Designing a minibinder against ribosomal protein uS9

The target is uS9, a protein of the small ribosomal subunit. The sequence used, which may cover only one domain, is: MKPLVQTTGRRKSAIARVRFRAGEGKITVNGRTVEDYFPNDTHRMILTEPLRVAEAADRYDIDATMDGGGPTGQAGAMRLGIARGLAELDPEDRAALKQAGFLTRDARAKESKKYGLKKARKAPQYSKR

The site combines the target's N-terminus with nearby strands, loops and helices, offering hydrophobic side chains, exposed backbone and many acidic groups.

The starting binder has 63 residues and this sequence: GEEEEEEERQIDRLVFRIARRRFIRIVMRAYRRGKPYSAETYREIFRELYEERREFFYRRLRQ

Backbone model:
């Protein structure tokens, strides 16, 4: 069965090629179940975040091929690939996925307040005038 | 063939689920604005949502 879409997600040296088919929510990675490939619950939570945001956990069957990187990078790469596929298959999901930060390869565009406080922070510019 | 027919059934089920979710959003927005549509208009809205999504997915399968 041909995939509805194939997307790529990258995180550092990890590459995820993600294929979507209409289905019931099965996820496989490199021919293995997602539980087998990512035994760590944290990694599975990371890669499935876009599905929860799009309310699509049981909408598609997803098959991913992973190449390079470690497990954390691979989970992030897969998350990006899944988010891209969801946004392409239903554009109404794109806004929510973008707002959650799942459509950007690089998290630098969404800065943490703690991350930037020492260098970029100045007294608030808004004041009554 | 048999696989193509099963694939079409899978796609039609997917299309229905997406169209239904979009339709519910339209109904709820209209309700919040105090300007609900007639039943006939809602049927037409759903048909258009369904047909648009079905065309989208079938076009992708042919590519």
């Amino acid at each position: 069965m041909k995939p509805l879409v194939q997307t790529t997600g990258r995180r550092k040296s990890a590459i995820a090629r993600v294929r979507f088919r209409a289905g019931e929510g099965k996820i496989t990675v490199n021919g293995r179940t997602v539980e087998d490939y990512f035994p760590n619950d944290t990694h599975r939570m990371i890669l499935t975040e876009p599905l929860r945001v799009a309310e699509a956990a049981d909408r598609y069957d997803i098959d991913a091929t992973m190449d390079g990187g470690g497990p954390t990078g691979q989970a992030g790469a897969m998350r990006l690939g899944i988010a891209r596929g969801l946004a392409e298959l239903d554009p109404e999901d794109r806004a929510a996925l973008k707002q959650a930060g799942f459509l950007t390869r690089d998290a630098r565009a969404k800065e943490s307040k703690k991350y930037g406080l020492k260098k970029a922070r100045k007294a608030p510019q808004y004041s009554k005038r | 063939g048999e696989e193509e027919e099963e694939e079409e059934r899978q796609i039609d089920r997917l299309v229905f689920r997406i169209a239904r979710r979009r339709f519910i959003r339209i109904v709820m927005r209209a309700y919040r604005r105090g300007k609900p549509y007639s039943a006939e208009t809602y049927r037409e809205i759903f048909r258009e949502l369904y047909e648009e999504r079905r065309e989208f997915f079938y076009r992708r399968l042919r590519q």

Binder helix 1 runs past target Met1, Ala22, Asp58, Arg59 and Tyr60 toward an acidic patch of target Asp90, Glu92 and Asp93. Helix 2 meets target Leu4, Glu88 and Leu89.

All structures and binding outcomes here come from computation, with none measured by experiment. Every change is to the binder, and each mutant is made from the running best, initially the starting design. Target residues are always marked as such.

What does Leu14Arg + Arg25Ile do in helix 1?

Result: It comes out far behind in the prediction and is dropped. Leu14 nestles against target Ala22, Arg59 and Tyr60, while Arg25 forms a salt bridge with target Glu92. The mutant cannot be placed reliably on the target. Putting a positive charge beside target Arg59 and removing the salt bridge are both plausible causes.

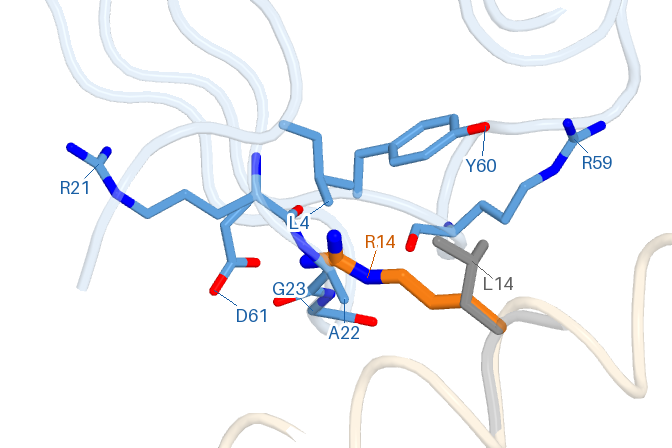
Leu14Arg laid onto the earlier pose, with the old side chain gray, the new one orange and target residues, including Ala22, Arg59 and Tyr60, blue. In every panel, a dashed line is a polar contact in that particular model; the discussion ignores those that don't recur across predictions.

How does Arg25Tyr + Phe57Leu, one change in each helix, fare?

Result: This pair is also expected to hurt badly. Tyrosine cannot reproduce the charge pairing with target Glu92, and leucine offers less surface than the Phe57 ring, which lies against target Leu4 and Leu89. No dependable binding position emerges, and neither change can be blamed individually.

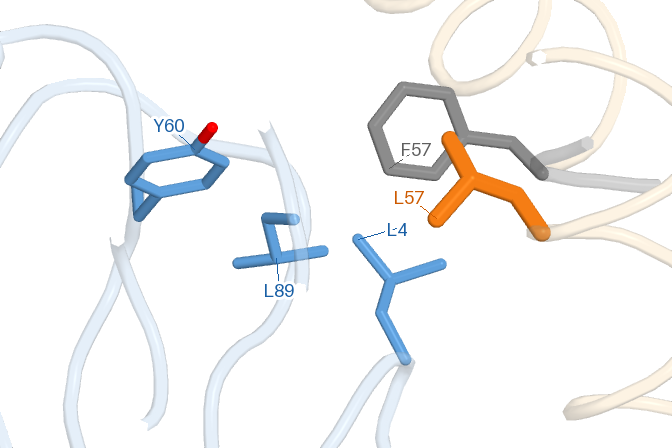
Phe57Leu with target Leu4, Tyr60 and Leu89.

What happens with Ile18Thr, partway along helix 1?

Result: The mutant comes out ahead in the prediction and becomes the running best. Isoleucine presses against target Arg59, whereas threonine only grazes target Arg59 and Asp90. A smaller, polar side chain may suit these charged surroundings. The contacts alone do not explain the gain, since Ile11 also loses target Leu4, Arg13 its salt bridge to target Glu24, and Phe57 its contact with target Leu89.

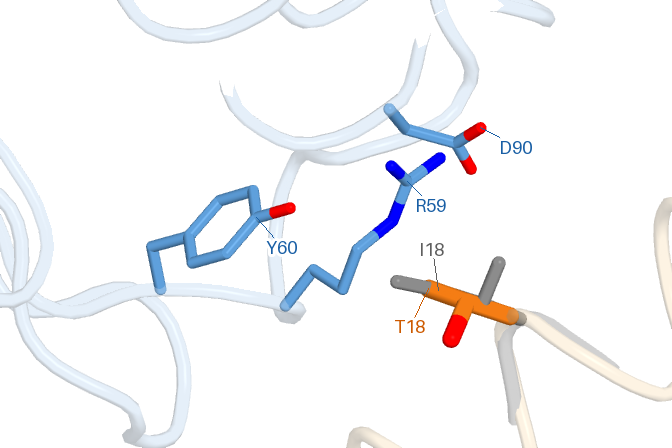
Ile18Thr with target Arg59, Tyr60 and Asp90.

With Thr18 in place, what does Arg22His do a turn further along?

Result: The prediction is about level, so Arg22 stays. Arginine lies against target Glu92 and pairs with its charge. Histidine gives up that salt bridge but touches both target Asp90 and Glu92 and hydrogen bonds to the aspartate, which may be an even exchange.

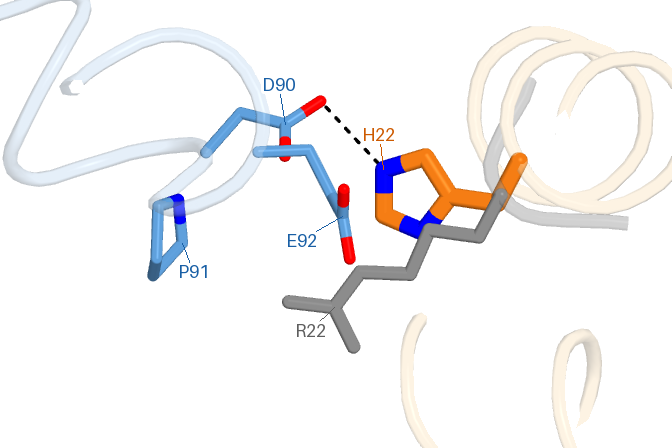
Arg22His with target Asp90, Pro91 and Glu92.

What is the effect of Arg22Asn + Arg25Asn on adjacent helical turns?

Result: It falls far behind in the prediction. In the running best, both arginines form salt bridges with target Glu92, and Arg25 also bonds to its backbone. Asn22 still touches that glutamate and Asn25 hydrogen bonds to it, but neither is charged. Leu61 also loses target Leu4. The acidic patch probably favors some positive charge opposite it.

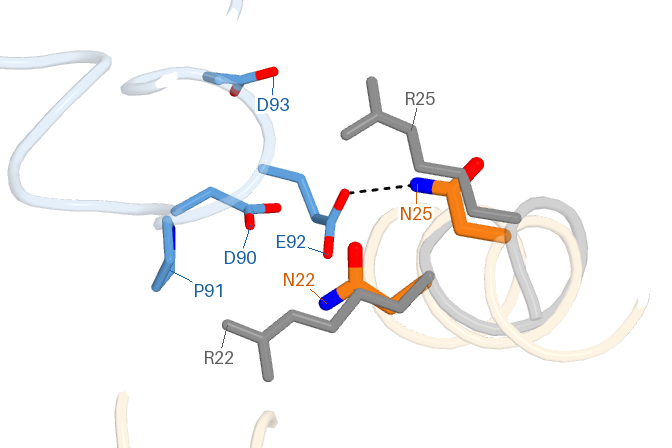
Arg22Asn + Arg25Asn with target Asp90, Glu92 and Asp93.

How does Arg21Asn, also in helix 1, compare?

Result: This change is expected to hurt. Arg21 sits against the like-charged target Arg59, but it also forms salt bridges with target Asp90 and Asp93. The short, neutral asparagine merely brushes target Arg59. Relief from repulsion apparently does not repay the lost interactions.

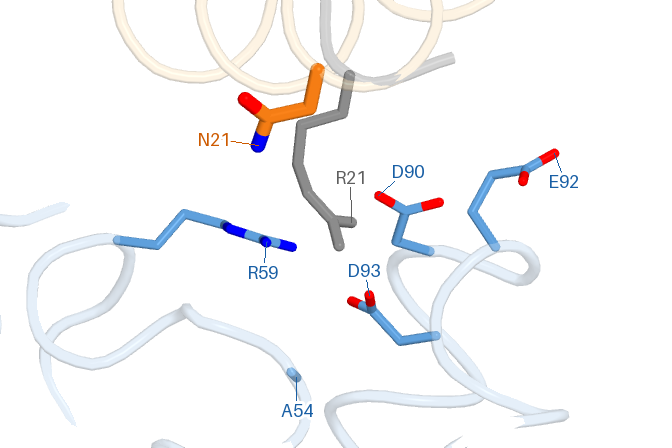
Arg21Asn with target Arg59, Asp90 and Asp93.

What comes of Thr18Val + Arg21Ser?

Result: The pair comes out behind in the prediction. Val18 rests against target Arg59 and Ser21 hydrogen bonds to it, but the Arg21 salt bridges disappear. Arg17 trades its salt bridge to target Asp58 for a hydrogen bond to the backbone of target Gly23, and Leu61 leaves target Leu4. The lost charge pairs may outweigh the new contacts.

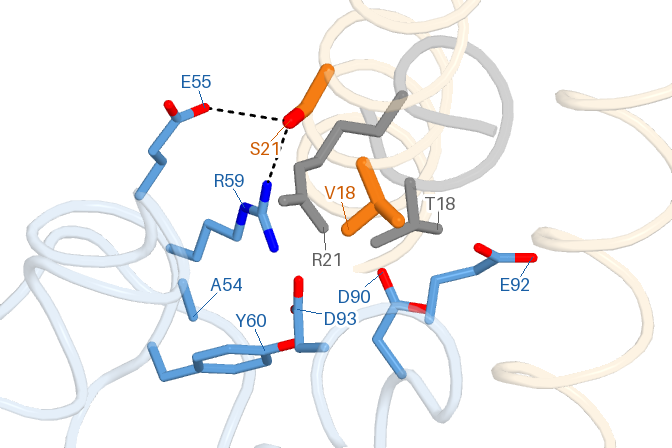
Thr18Val + Arg21Ser with target Arg59, Tyr60, Asp90 and Asp93.

And Thr18Arg on its own?

Result: The prediction puts it far behind. Threonine makes only light contact with target Arg59 and Asp90, and with arginine the modelled complex has no trustworthy arrangement. A long, positive side chain may crowd and repel target Arg59, despite the aspartate nearby.

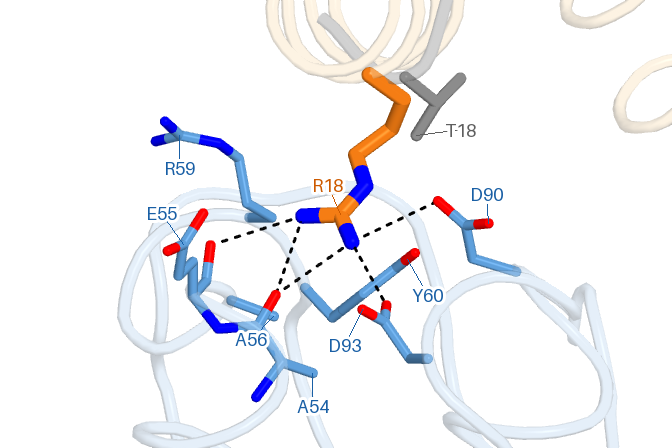
Thr18Arg with target Arg59, Tyr60 and Asp90.

What does Arg17Tyr + Arg60Tyr do across the two helices?

Result: It is expected to hurt greatly. Arg17 binds both the backbone and the carboxylate of target Asp58, while Arg60 bonds to the backbone of target Leu4 and pairs with target Glu88. Only packing replaces these bonds, with Tyr17 on target Arg59 and Tyr60 on target Pro3, Leu4 and Val5. Other packing contacts come and go. Aromatic bulk seems a poor substitute for at least one of these arginines.

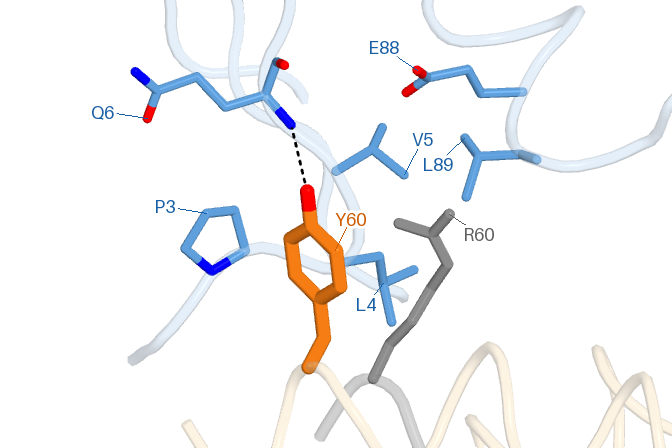
Arg60Tyr with target Pro3, Leu4, Val5 and Glu88.

How does Thr18Ile + Thr41Gln fare?

Result: This mutant lands far behind in the prediction. Ile18 again leans on target Arg59, and Ile11 and Phe57 recover their starting contacts, while Arg60 stops packing against target Leu4. Position 41, in helix 2, has no consistent target contact with either side chain. The outcome agrees with the earlier preference for Thr18, although Gln41 may contribute.

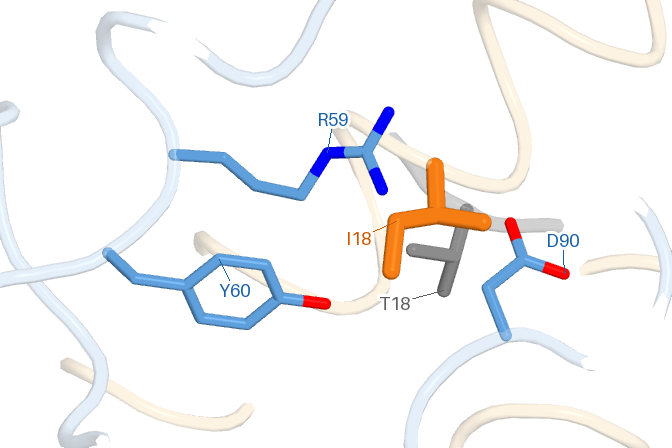
Thr18Ile with target Arg59, Tyr60 and Asp90.

What about Glu7Leu, early in helix 1?

Result: The change is expected to hurt. Glutamate and leucine both lie against target Met1, so the contacts offer no clear reason. A hydrophobic neighbor does not guarantee that a hydrophobic replacement will help.

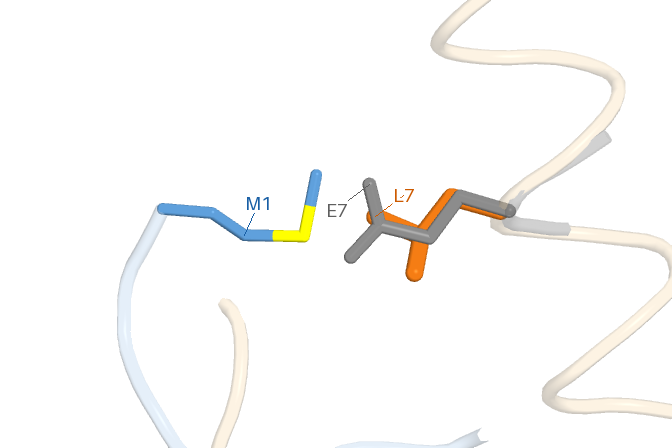
Glu7Leu with target Met1, the old binder laid onto the new pose.

What follows from Arg13Ile + Phe56Tyr?

Result: It comes out far behind in the prediction. Arg13, in helix 1, skims target Gly23, Glu24 and Asp58, whereas isoleucine makes no lasting contact. In helix 2, either ring at 56 meets target Leu89. These modest differences hardly explain so large a loss, though removing a charge near acidic residues or adding a hydroxyl beside a leucine could matter.

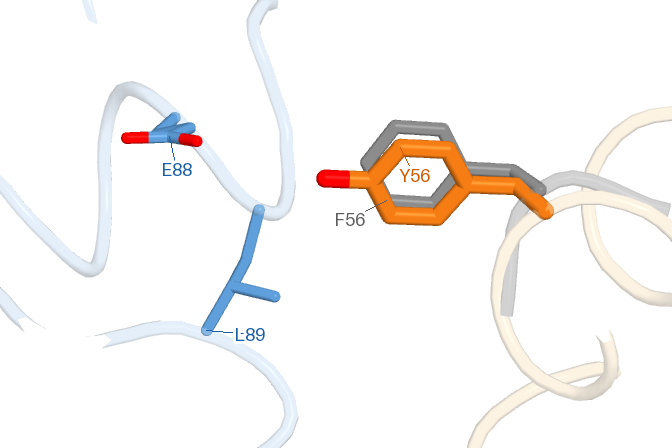
Phe56Tyr with target Glu88 and Leu89.

How does Glu7Leu + Gln10Ser compare?

Result: It roughly ties with the running best in the prediction and is not kept. Leu7 maintains contact with target Met1, while Ser10 scarcely reaches target Ala22, where glutamine rested. Arg60 gains a backbone hydrogen bond with target Lys2. Since Glu7Leu alone falls behind, Ser10 appears to offset it, perhaps by letting the binder settle differently.

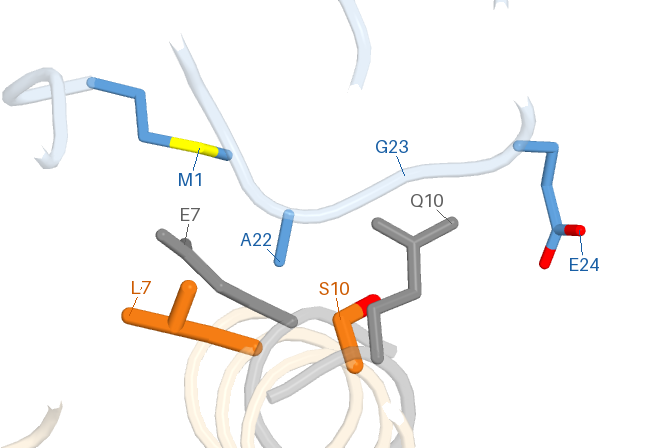
Glu7Leu + Gln10Ser with target Met1, Ala22, Gly23 and Glu24.

What does Arg60Asn do near the end of helix 2?

Result: The prediction places it behind. Asparagine only brushes target Pro3, Leu4 and Val5, giving up the hydrogen bond to the target Leu4 backbone and the salt bridge to target Glu88. A new pairing of Arg21 with target Glu55 does not make up the difference. Position 60 seems to need arginine's reach and charge.

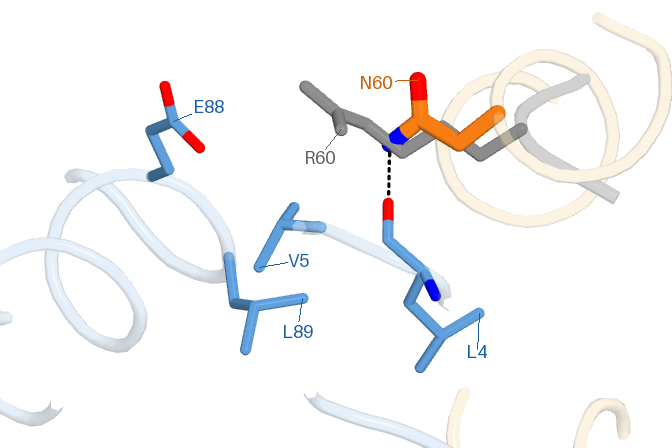
Arg60Asn with target Leu4, Val5 and Glu88.

What happens with Arg22Lys?

Result: It is expected to make little difference, and Arg22 remains. Lysine stays against target Glu92 but lacks the salt bridge. Together with the histidine mutant, this suggests that the bridge is dispensable while Arg25 is present.

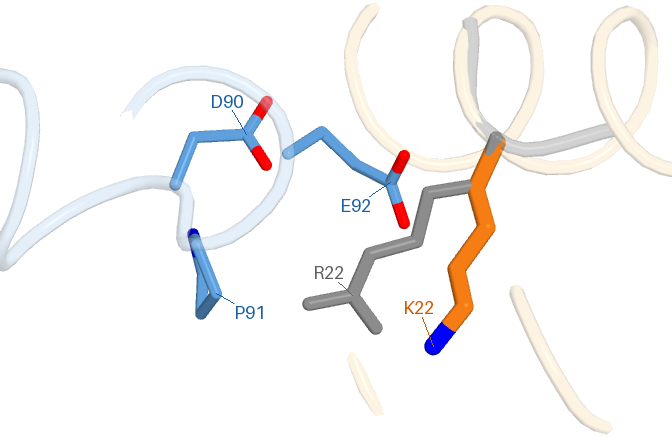
Arg22Lys with target Asp90, Pro91 and Glu92.

How does Arg53Leu, in helix 2, fare?

Result: This mutant trails far behind in the prediction. Arg53 hydrogen bonds to the backbone of target Leu89. Leucine's side chain cannot do so and finds no stable contact. Helix 1 gains polar contacts with target Glu24, Glu55 and Arg59, yet the loss is large, pointing to the backbone bond as an important anchor.

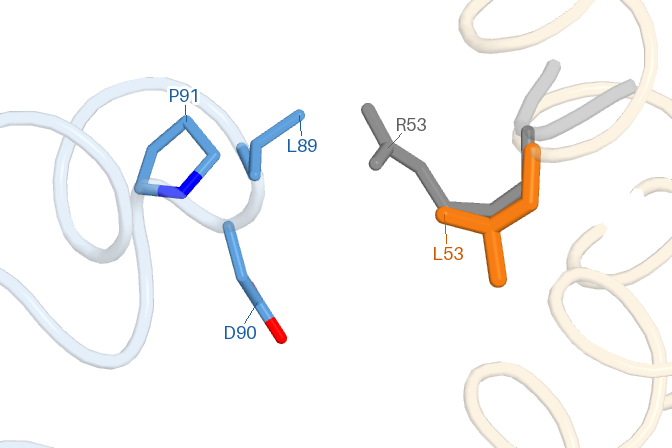
Arg53Leu with target Leu89, Asp90 and Pro91.

What is the effect of Arg21Leu?

Result: It is expected to hurt. Leucine lies against target Glu55, ending the close approach to target Arg59 but sacrificing the salt bridges to target Asp90 and Asp93. Arg17 and Thr18 gain packing against target Arg59, Arg25 pairs with target Glu55, and Leu61 loses target Leu4. The gains apparently fall short of the losses.

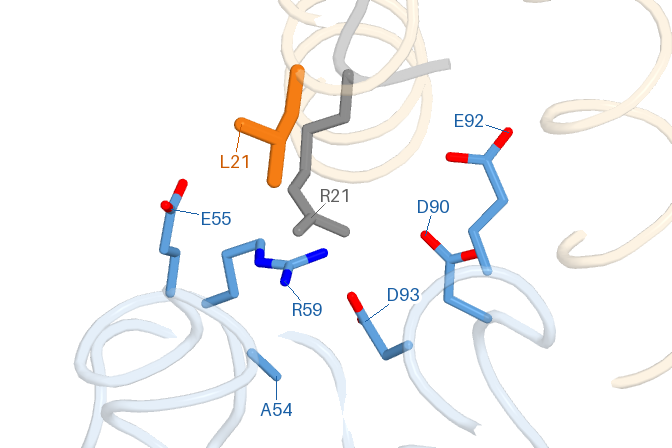
Arg21Leu with target Glu55, Arg59, Asp90 and Asp93.

What does Glu7Asp + Arg21Val do?

Result: The pair comes out far ahead in the prediction and becomes the running best, with Thr18 retained. Asp7 still touches target Met1, now joined by Gln10 and Ile11. Val21 exchanges arginine's salt bridges and its closeness to target Arg59 for packing against target Glu55. Arg13 regains its salt bridge to target Glu24, while Leu61 loses target Leu4.

Shorter side chains may let helix 1 seat better, but neither change is tested alone. Removing repulsion cannot be the whole explanation, because the mutants with asparagine, serine or leucine at 21 remove it too and fall behind.

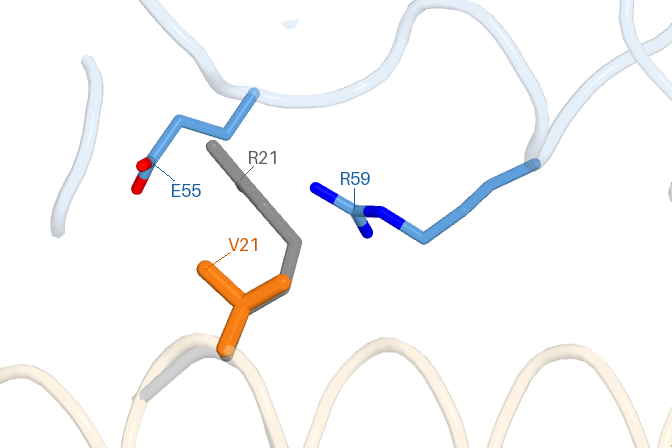
Arg21Val with target Glu55 and Arg59, the old binder laid onto the new pose.

On this background, how does Arg53Met compare?

Result: It is expected to hurt severely, so Arg53 stays. Methionine is long and flexible, but it cannot donate the hydrogen bond to the target Leu89 backbone and makes no persistent contact. Arg17 also loses its packing and salt bridge with target Asp58, and Arg60 its packing against target Glu88. As with leucine, the missing polar, charged tip is a likely cause.

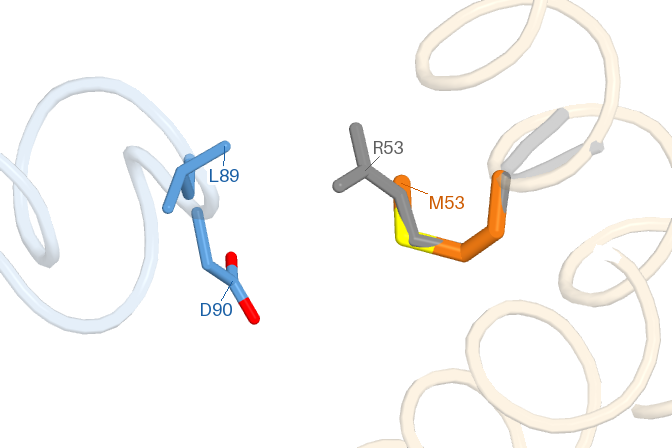
Arg53Met with target Leu89 and Asp90.

The overall best design carries Glu7Asp + Ile18Thr + Arg21Val. It comes out far ahead of the start in the prediction, with a confidently modelled interface. Its sequence is: GEEEEEDERQIDRLVFRTARVRFIRIVMRAYRRGKPYSAETYREIFRELYEERREFFYRRLRQ

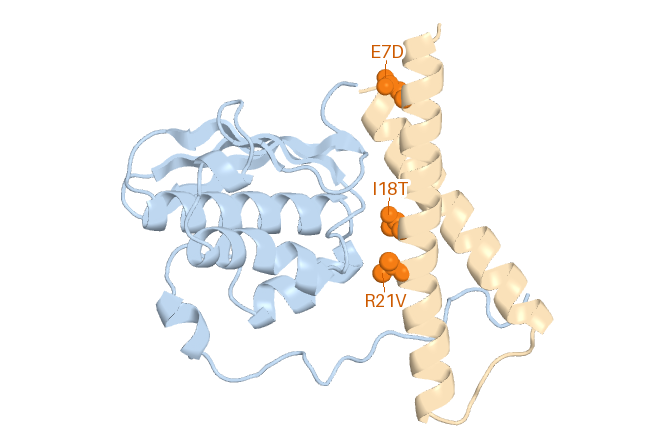
The final complex, with the target pale blue, the binder pale orange and the side chains that differ from the start as orange spheres.

The predictions favor a binder that combines hydrophobic packing with arginines reaching the target's backbone and acidic groups. The clearest cases are Arg53, bonded to the target Leu89 backbone, and Arg60, spanning target Leu4 and Glu88. In the final model, Arg13 also pairs with target Glu24, Arg17 with target Asp58, and Arg25 with target Glu55 and Asp93. Leu14 sits against target Ala22, Arg59 and Tyr60, Phe56 against target Leu89, and Phe57 against target Leu4. These latter positions look worth preserving, though they are changed only in pairs.

Near target Arg59, the predictions favor compact side chains. Position 18 suits a polar threonine, which hydrogen bonds to that arginine in the final model. Valine at 21 is favored in combination with aspartate at 7, which joins Gln10, Ile11 and Leu61 around target Met1. Position 22 is more forgiving and accepts histidine or lysine. The predictions argue against bulky residues at 18, asparagine or leucine as a lone change at 21, hydrophobic replacements at 53, a short neutral residue at 60, and removing the charges at 22 and 25 together.